# Editing an antibody Fv against a Bifidobacterium Abi family protein

The surface that the binder covered on its target, an Abi family protein from Bifidobacterium, ran from an exposed helix across an arginine-bearing loop to a second, basic helix and its neighbors. The binder, an antibody Fv, placed its heavy chain over the first helix and its light chain toward the far end, and the two shared the middle.

Target sequence: MANDLSLGQTVWFFQVQSPSVRLAVAESFTGLYADTHDRPRRVTVKRLDRILNRLVFYRNLCAHDERCYCARYDGRSNENVYQAIEDLGYLLDKDDYLKLFRRFSTLVARVACAMPSRSQAVLSAMGVCERELADRAEAILRS

Starting design: VH: EVQLLESGGGLVQPGGSLRLSCAASGFIIEHYYMNWVRQAPGKGLEWVSSISGLFGFTYYADSVKGRFTISRDNSKNTLYLQMNSLRAEDTAVYYCAGENEGGEMDVWGQGTTVTVSS VL: DIQMTQSPSSLSASVGDRVTITCRSSQRIGGDLNWYQQKPGKAPKLLIFVANNLHSGVPSRFRGSGSETDFTLTISGLQPEDSATYYCQQDYDDDETFGGGTKVEIK

Predicted complex (target, then binder):
């Protein structure tokens, strides 16, 4: 059954639900986050909607567009690829997210090593600050 | 017409207790995050507490944790704030505020005044 | 706890002026910042949500900008009715912290 719906169809299906159903889903994620983290974070309907829209946007670009790394959802500077990585922290348990984040950090390091003169432009376009990644990994561990 | 109406404010001695009410009309509070926000005389806004819609998760500012309890009665469409162990610094106008689906506080009451006087 | 620092704490300006109010968070909050207006003796009123979106019925002379840690509210062509105190507020985490406020007075 999961293979019968695209990510975009699944997100659309959530977004057409009644306000009470959408709230129940968002509050379920809030509860799941609190179950696996020391510090609760609220998943509102608005936050979940933006998370899902951003994920669909980048998935679609990666499927059809070579410029995924510099694309901006909704044209704003804070709607970058790095924000999509942060979004997944709301949807995954802490251990799975930390694994994902460390794999992402390894990819960043490989880009920096492979393209020493150009990597800062690429990483900046993705919204990545290399100095902050180590601090962020520690913050995730303590979350 | 969407309205929030706070009540239950008054004068209380330090260490005392008070319960604030916020009656809502024109919308169902069970579907939205509801908040208490206070403002001490001549000071800025301070968020105090929130309760989530359907599941009723509660959130508190550090300054009130353990002393204040947010709750609601869905059958009366009414939000409450039970304030115990009151201190002089709790003196403020207390606003009830409802969040829209986006999480912004776009519906506010007129406030009720709490004075804690030693 | 996310700290929100507004500046200036107050300003005085003439009708027609452009005024700028800044808000800084102690950590990255993406675009999860709202702006409120409060007139004396009145409840606060939502002006701007998600950093740069005007709330329904808010005049277009109000503009929000910024992201992550640095945010700005700009009023272009200040009007007498804009005399108020302005607050930023983060809704990134469950504490929903307000800034200290900026009082705008008309000369």
């Amino acid at each position: 059954m999961a293979n019968d719906l695209s990510l975009g169809q699944t997100v659309w299906f959530f977004q057409v639900q009644s306000p009470s159903v959408r709230l129940a889903v968002a509050e379920s994620f809030t509860g799941l986050y609190a179950d696996t983290h020391d510090r609760p974070r609220r998943v509102t309907v608005k936050r979940l909607d933006r998370i899902l829209n951003r994920l669909v946007f980048y998935r679609n670009l990666c499927a059809h567009d070579e410029r995924c790394y510099c694309a901006r959802y909704d044209g704003r500077s804070n709607e970058n690829v790095y924000q999509a990585i942060e979004d997944l922290g709301y949807l995954l348990d802490k251990d799975d997210y930390l694994k994902l984040f460390r794999r992402f950090s390894t990819l960043v390091a490989r880009v920096a090593c492979a393209m020493p003169s150009r990597s800062q432009a690429v990483l900046s376009a993705m919204g990545v600050c290399e100095r902050e990644l180590a601090d962020r990994a520690e913050a995730i561990l303590r979350s | 017409e969407v309205q929030l109406l706070e009540s239950g404010g008054g004068l209380v001695q330090p260490g005392g207790s008070l319960r604030l009410s916020c009656a809502a009309s024109g919308f169902i509070i069970e579907h939205y995050y509801m908040n208490w926000v206070r403002q001490a005389p001549g000071k800025g806004l301070e968020w105090v507490s929130s309760i989530s819609g359907l599941f009723g998760f509660t959130y508190y500012a550090d300054s009130v944790k353990g002393r204040f309890t947010i709750s609601r009665d869905n059958s009366k469409n009414t939000l409450y704030l039970q304030m115990n162990s009151l201190r002089a610094e709790d003196t403020a106008v207390y606003y009830c505020a409802g969040e829209n689906e986006g999480g912004e506080m776009d519906v506010w009451g007129q406030g009720t005044t709490v004075t804690v006087s030693s | 706890d996310i700290q929100m620092t507004q500046s200036p704490s107050s300003l005085s300006a003439s009708v027609g002026d452009r005024v700028t109010i800044t808000c800084r968070s102690s950590q990255r909050i993406g675009g999860d910042l709202n702006w409120y207006q409060q007139k004396p003796g009145k409840a606060p009123k939502l002006l701007i949500f998600v950093a740069n979106n005007l709330h329904s019925g808010v005049p277009s002379r109000f503009r929000g900008s910024g992201s992550e840690t640095d945010f700005t509210l700009t009023i272009s062509g200040l009007q007498p009715e804009d005399s108020a105190t302005y607050y930023c507020q983060q809704d990134y985490d469950d504490d929903e912290t307000f800034g200290g406020g900026t009082k705008v007075e008309i000369k």

All structures and binding effects described here were computed, not measured. Residues are numbered sequentially along each chain, without an antibody numbering scheme. Each mutant was built on, and compared with, the best design so far, called the template.

## 1. Heavy-chain L54M+F55N

In CDR-H2, heavy-chain L54 rested on target L23 and A24, and F55 on target E27 and S28. Both hydrogen-bonded to E27 through their backbones. The prediction for L54M+F55N was a probable loss in affinity. The mutant could not be placed reliably on the target. Reduced hydrophobic packing may have been responsible, but the two edits could not be separated.

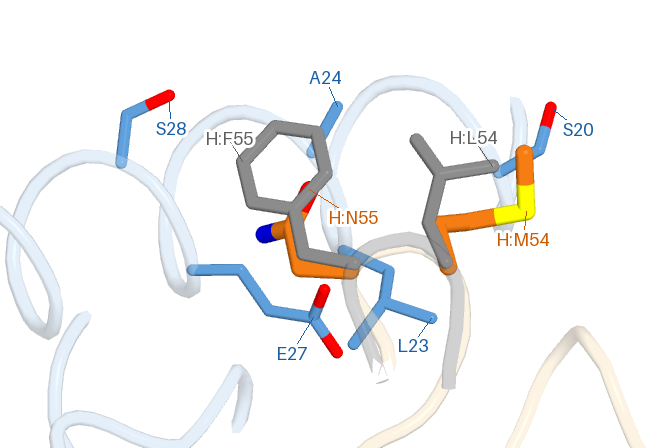
Heavy-chain L54M+F55N laid onto the template's pose near target L23, A24, E27 and S28, with old side chains gray, new ones orange and target residues blue. Throughout, dashed lines are the polar contacts of just the one model drawn; the text goes by what most predictions agree on, which may be fewer bonds.

## 2. Heavy-chain L54H + light-chain E96D

These edits replaced the heavy-chain leucine touching target L23 and A24 and the CDR-L3 glutamate that formed a salt bridge with target R42. With both, the binder was predicted to grip the target worse. No dependable pose emerged. Polar histidine may have suited the nonpolar patch poorly, although the shorter acid could also have contributed.

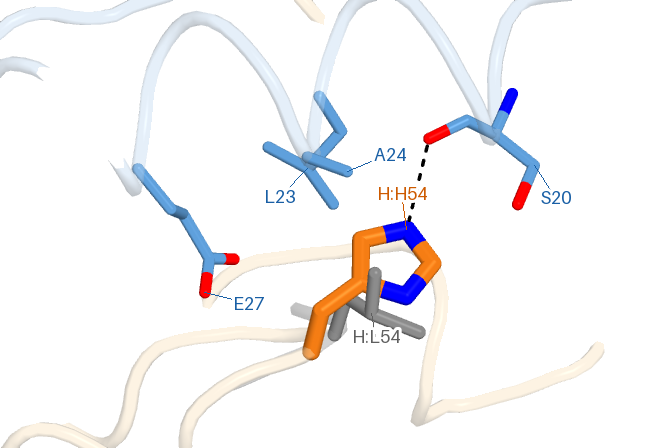
Heavy-chain L54H beside target S20, L23, A24 and E27.

## 3. Heavy-chain F57Y

Heavy-chain F57 lay against E27, T30 and G31 on the target's first helix. With F57Y applied, binding was expected to be maintained, and the template stayed unchanged. Tyrosine touched the same residues, suggesting that the ring did the work and the hydroxyl added little.

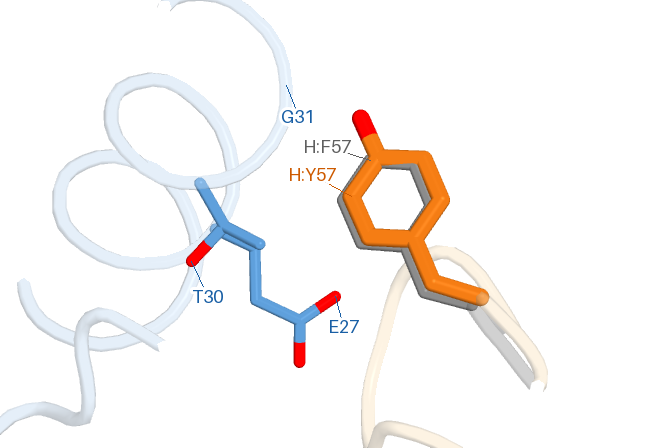
Heavy-chain F57Y with target E27, T30 and G31.

## 4. Heavy-chain G53D+F57L

Heavy-chain G53 made a backbone hydrogen bond to target E27, near the patch covered by the F57 ring. For G53D+F57L, the calculation pointed to lower affinity. The binding geometry was uncertain. Aspartate may have crowded or repelled E27, and leucine lacked the ring's flat face, so either edit could have been at fault.

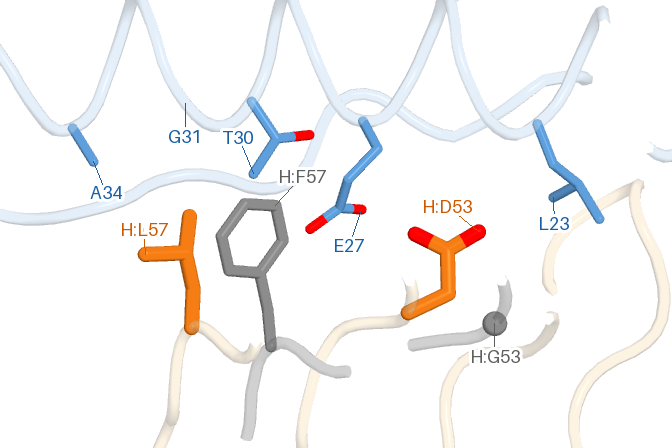
Heavy-chain G53D+F57L near target L23, E27, T30 and G31.

## 5. Heavy-chain Y59S + light-chain N52Y

Heavy-chain Y59 leaned on target R42, while light-chain N52, in CDR-L2, hydrogen-bonded to target R76. With serine and tyrosine in their respective places, the modelled binder gripped about as well as before, and neither edit was kept. S59 made no lasting contact, whereas Y52 lay against R76. Either both changes mattered little or their effects cancelled.

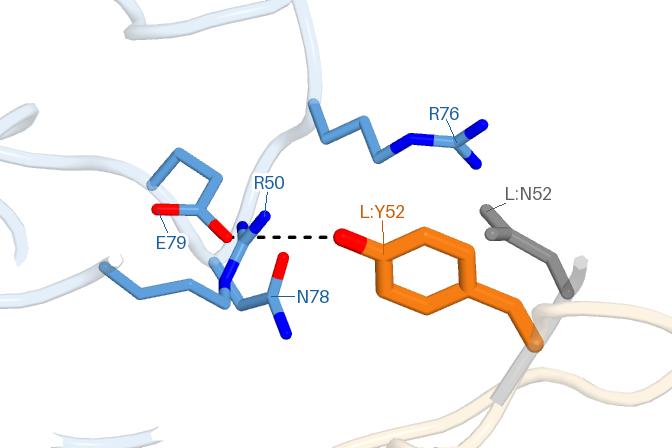
Light-chain N52Y among target R50, R76, N78 and E79.

## 6. Heavy-chain F55R + light-chain E96L

Heavy-chain F55 covered target E27 and S28, and light-chain E96 paired with target R42. With F55R and E96L applied, predicted binding was enhanced, and this mutant became the template.

R55 kept the backbone hydrogen bond and packing with E27 and added a hydrogen bond to that residue's backbone. L96 rested against R42 in place of the salt bridge. Arginine plausibly suited its acidic neighbor, while leucine may have avoided the cost of stripping water from a carboxylate. Neither edit could be credited alone.

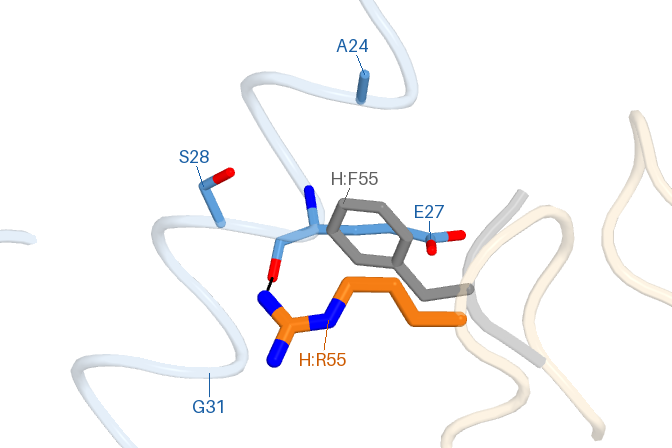
Heavy-chain F55R beside target A24, E27, S28 and G31.

## 7. Heavy-chain Y59R + light-chain D94P

Heavy-chain Y59 touched target R42. Light-chain D94, in CDR-L3, lay along target R41 and R42 and hydrogen-bonded to the R42 backbone. The forecast for Y59R with D94P was a large loss in affinity. No credible complex was obtained. Adding a positive charge and removing a negative one beside this basic loop may have been unfavorable, and proline could have distorted CDR-L3.

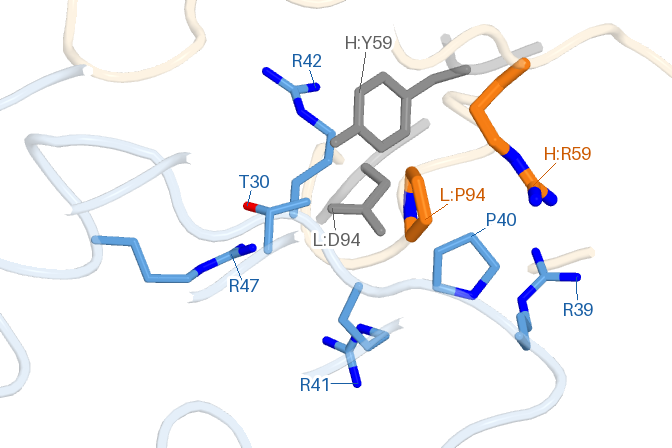
Heavy-chain Y59R and light-chain D94P around target R39, P40, R41 and R42.

## 8. Heavy-chain F57G

F57G removed the heavy-chain ring that covered target E27, T30 and G31. The binder was predicted to grip far worse, and its position on the target was unresolved. Because tyrosine had been tolerated, loss of the aromatic surface was a likely cause, perhaps compounded by a more flexible loop.

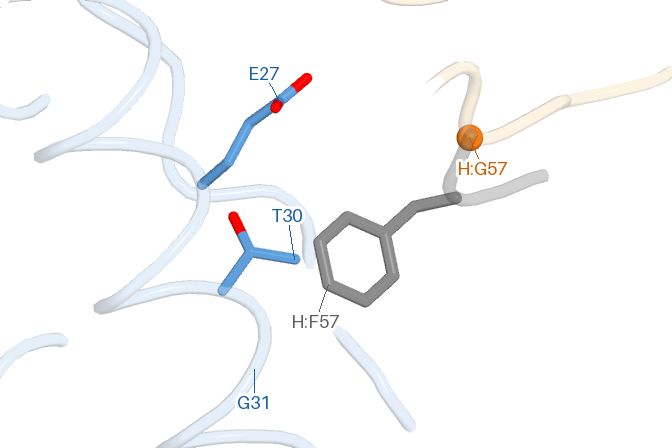
Heavy-chain F57G facing target E27, T30 and G31.

## 9. Heavy-chain S52R

The small heavy-chain S52, in CDR-H2, hydrogen-bonded to target E27. With S52R applied, computed binding was greatly reduced, and no trustworthy pose remained. Although arginine can pair with glutamate, it probably lacked room here and may also have been repelled by target R42.

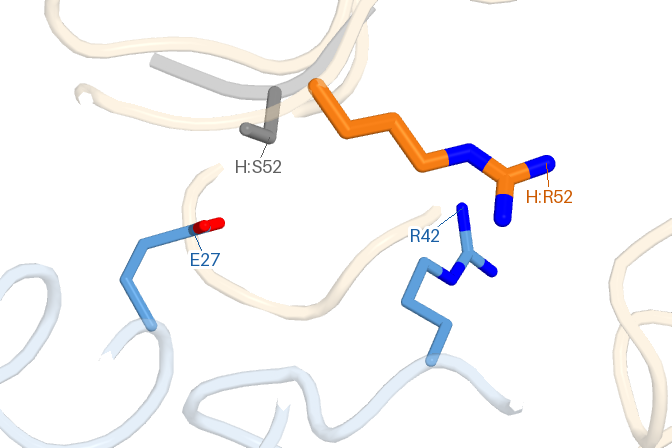
Heavy-chain S52R with target E27 and R42.

## 10. Heavy-chain F57W

F57W enlarged the heavy-chain ring lying on target E27, T30 and G31. The predicted result was a loss in affinity.

Tryptophan retained those contacts. Elsewhere, light-chain D32 and D94 gained salt bridges to target R47 and R39, respectively, and light-chain V50 met target K46. The contacts therefore did not explain the loss, though the larger ring may have fitted less comfortably.

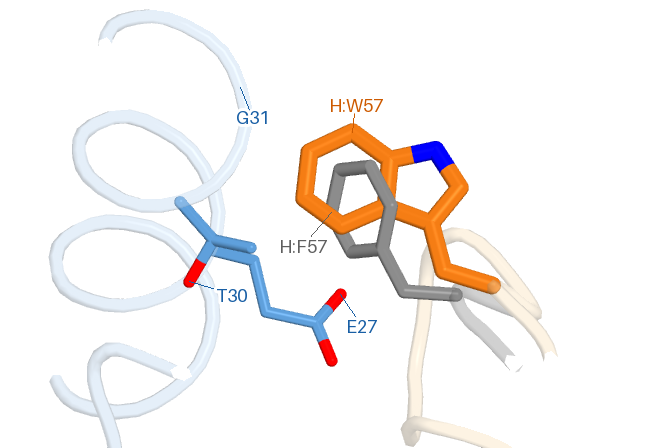
Heavy-chain F57W against target E27, T30 and G31.

## 11. Heavy-chain R55S + light-chain D94N

Heavy-chain R55 touched and hydrogen-bonded to target E27, while light-chain D94 engaged target R41 and R42. With R55S and D94N, the expected grip was about the same, so the template was retained.

S55 still touched and hydrogen-bonded to E27. N94 stayed against R42 and bonded to the backbone of target P40. Light-chain D32 and D95 gained salt bridges to target R47 and R39, respectively. A positive charge at heavy-chain position 55 thus seemed dispensable, at least in this combination.

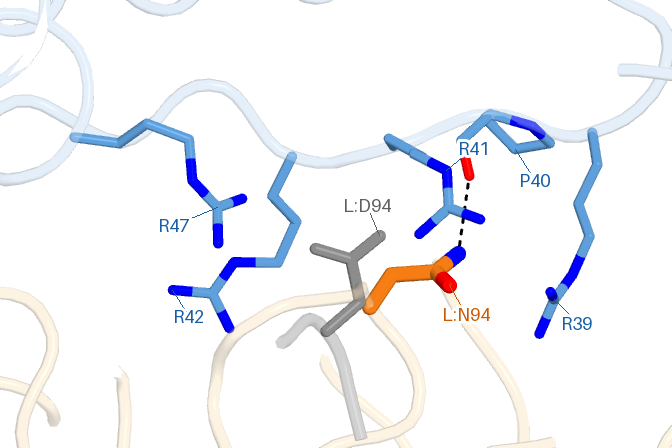
Light-chain D94N alongside target R39, P40, R41 and R42.

## 12. Heavy-chain Y59I + light-chain Y92D

Heavy-chain Y59 contacted target R42, and the backbone of light-chain Y92, in CDR-L3, hydrogen-bonded to target R47. With Y59I and Y92D applied, modelled binding was reduced.

Both contacts survived. Heavy-chain R55 gained a hydrogen bond to target S28, while heavy-chain F57 lost touch with target E27, leaving no clear explanation. The earlier tolerance of heavy-chain S59 cast some suspicion on Y92D, but neither comparison isolated an edit.

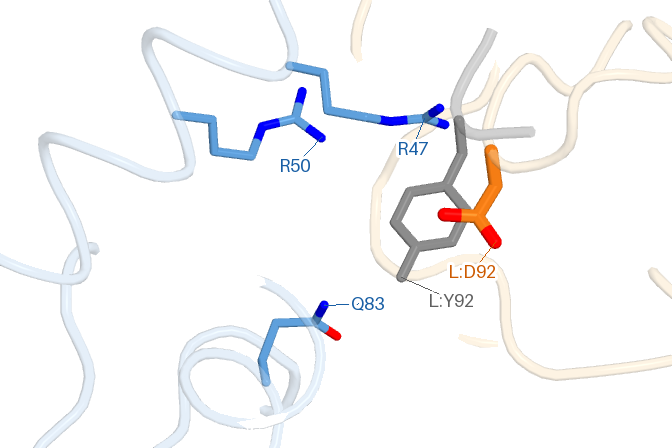
Light-chain Y92D near target R47, R50 and Q83.

## 13. Heavy-chain Y33T + light-chain D32L

In the template, heavy-chain Y33 of CDR-H1 pressed against target R42 and T44, and light-chain D32 of CDR-L1 formed a salt bridge with target K46. The prediction for Y33T with D32L was a steep fall in affinity. The mutant had no well-defined placement. Losing the ring, the charge pair or both could have accounted for this.

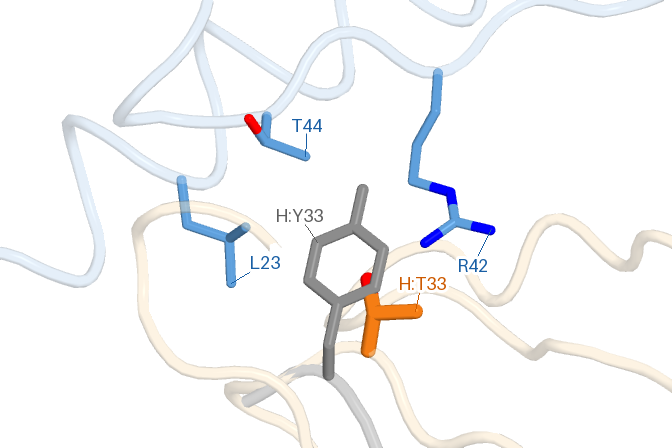
Heavy-chain Y33T, one edit of the pair, near target L23, R42 and T44.

## 14. Heavy-chain G53E

G53E put an acidic side chain where the heavy-chain backbone bonded to target E27. The binder's computed grip was far weaker, and its contacts could not be assigned reliably. Together with the mutant containing G53D, this suggested that the position had little room, disfavored a negative charge beside E27, or both.

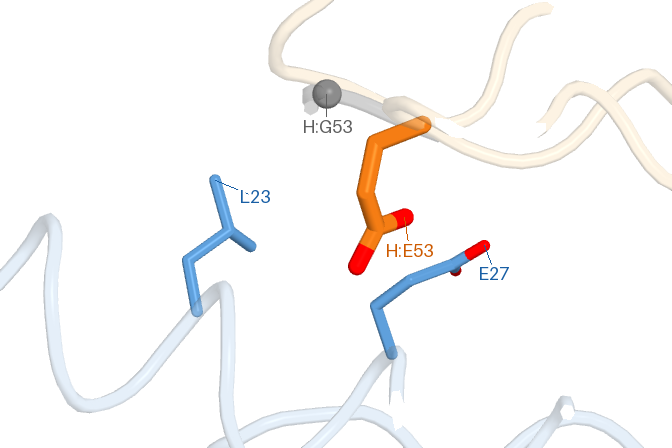
Heavy-chain G53E beside target L23 and E27.

## 15. Heavy-chain Y33T

Here the heavy-chain tyrosine on target R42 and T44 was replaced by itself. With Y33T applied, predicted binding was sharply reduced, again without a convincing pose. This edit alone was therefore enough for a large loss, probably because threonine could not reproduce the ring's broad contact with the loop. The separate effect of light-chain D32L remained unknown.

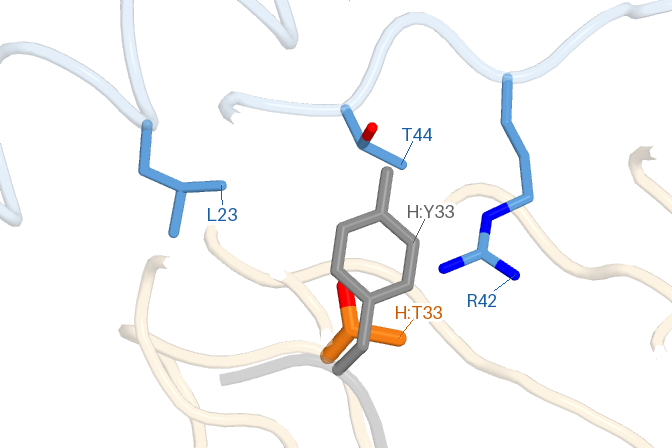
Heavy-chain Y33T with target L23, R42 and T44.

## 16. Light-chain G30E

Light-chain G30, in CDR-L1, only grazed target N78. The calculation for G30E indicated a gain in affinity, and the mutant became the template.

The glutamate formed salt bridges with target R47, R50 and R54 and lay against R50. Reaching this arginine cluster apparently outweighed the like charge of nearby target E79. The pose also shifted. Heavy-chain Y32, F57 and E101 gained contacts with target L23, A34 and V45, respectively, while heavy-chain Y33, G53 and L54 lost theirs with target T44, E27 and L23.

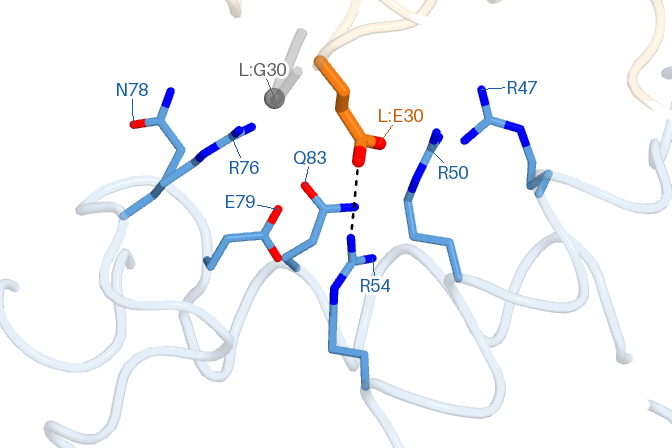
Light-chain G30E among target R47, R50, R54, N78 and E79.

## 17. Heavy-chain I29F+H31N

In CDR-H1, heavy-chain I29 had no persistent target contact, and H31 touched target S20. With I29F+H31N, the binder was predicted to grip better, and both edits were kept.

F29 likewise made no stable contact, and N31 still touched S20. Heavy-chain Y33 regained target T44, G53 recovered its backbone bond to target E27, and S52 added packing on E27. Heavy-chain Y32, F57 and E101 released target L23, A34 and P19, respectively. The edits may have acted indirectly by reseating the loops, but their shares could not be distinguished.

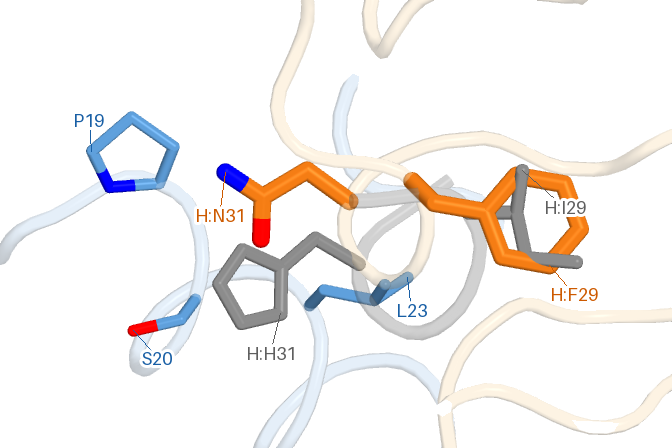
Heavy-chain I29F+H31N near target P19, S20 and L23, with the previous binder laid onto the new pose.

## The final design and the target's preferences

Mutant 17 was the best design overall, carrying heavy-chain I29F+H31N+F55R and light-chain G30E+E96L. Its predicted binding was far better than that of the starting design, and its interface was modelled with moderate confidence.

Final design: VH: EVQLLESGGGLVQPGGSLRLSCAASGFIFENYYMNWVRQAPGKGLEWVSSISGLRGFTYYADSVKGRFTISRDNSKNTLYLQMNSLRAEDTAVYYCAGENEGGEMDVWGQGTTVTVSS VL: DIQMTQSPSSLSASVGDRVTITCRSSQRIEGDLNWYQQKPGKAPKLLIFVANNLHSGVPSRFRGSGSETDFTLTISGLQPEDSATYYCQQDYDDDLTFGGGTKVEIK

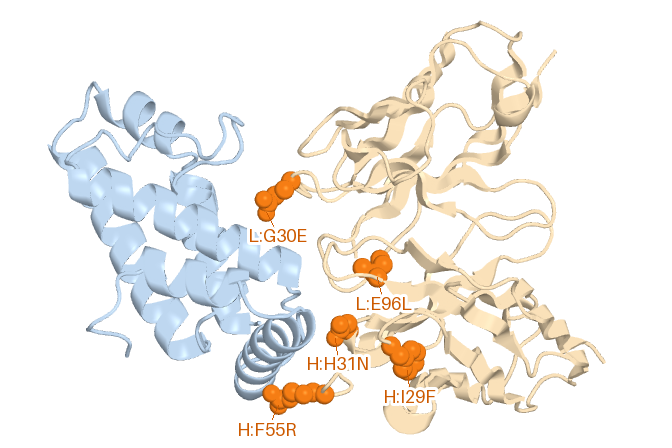
The whole final complex, with the target pale blue, the binder pale orange and side chains that differ from the start as orange spheres.

On the target's first helix, the predictions favored a CDR-H2 that hydrogen-bonded closely around E27, with small residues at heavy-chain 52 and 53 and phenylalanine or tyrosine at 57. Heavy-chain L54 covered target L23 and A24, though its replacements were tested only in pairs. Position 55 appeared more permissive.

At the target loop, they favored the aromatic heavy-chain Y33. Target R42 was held by a salt bridge from heavy-chain E99 and packing from heavy-chain Y59 and light-chain D94 and L96.

On the basic helix, they favored acids. Light-chain E30, reaching target R47, R50 and R54, was the one gain traceable to a single edit. Light-chain D32 also paired with target K46, R47 and R50, and light-chain D91 with K46.

The predictions argued against arginine at heavy-chain 52, an acid at 53, glycine or tryptophan at 57, and threonine at 33, as well as heavy-chain Y59R combined with light-chain D94P. Overall, they favored preserving the heavy chain's compact, aromatic contacts while extending negative charge from the light chain toward the target's arginines.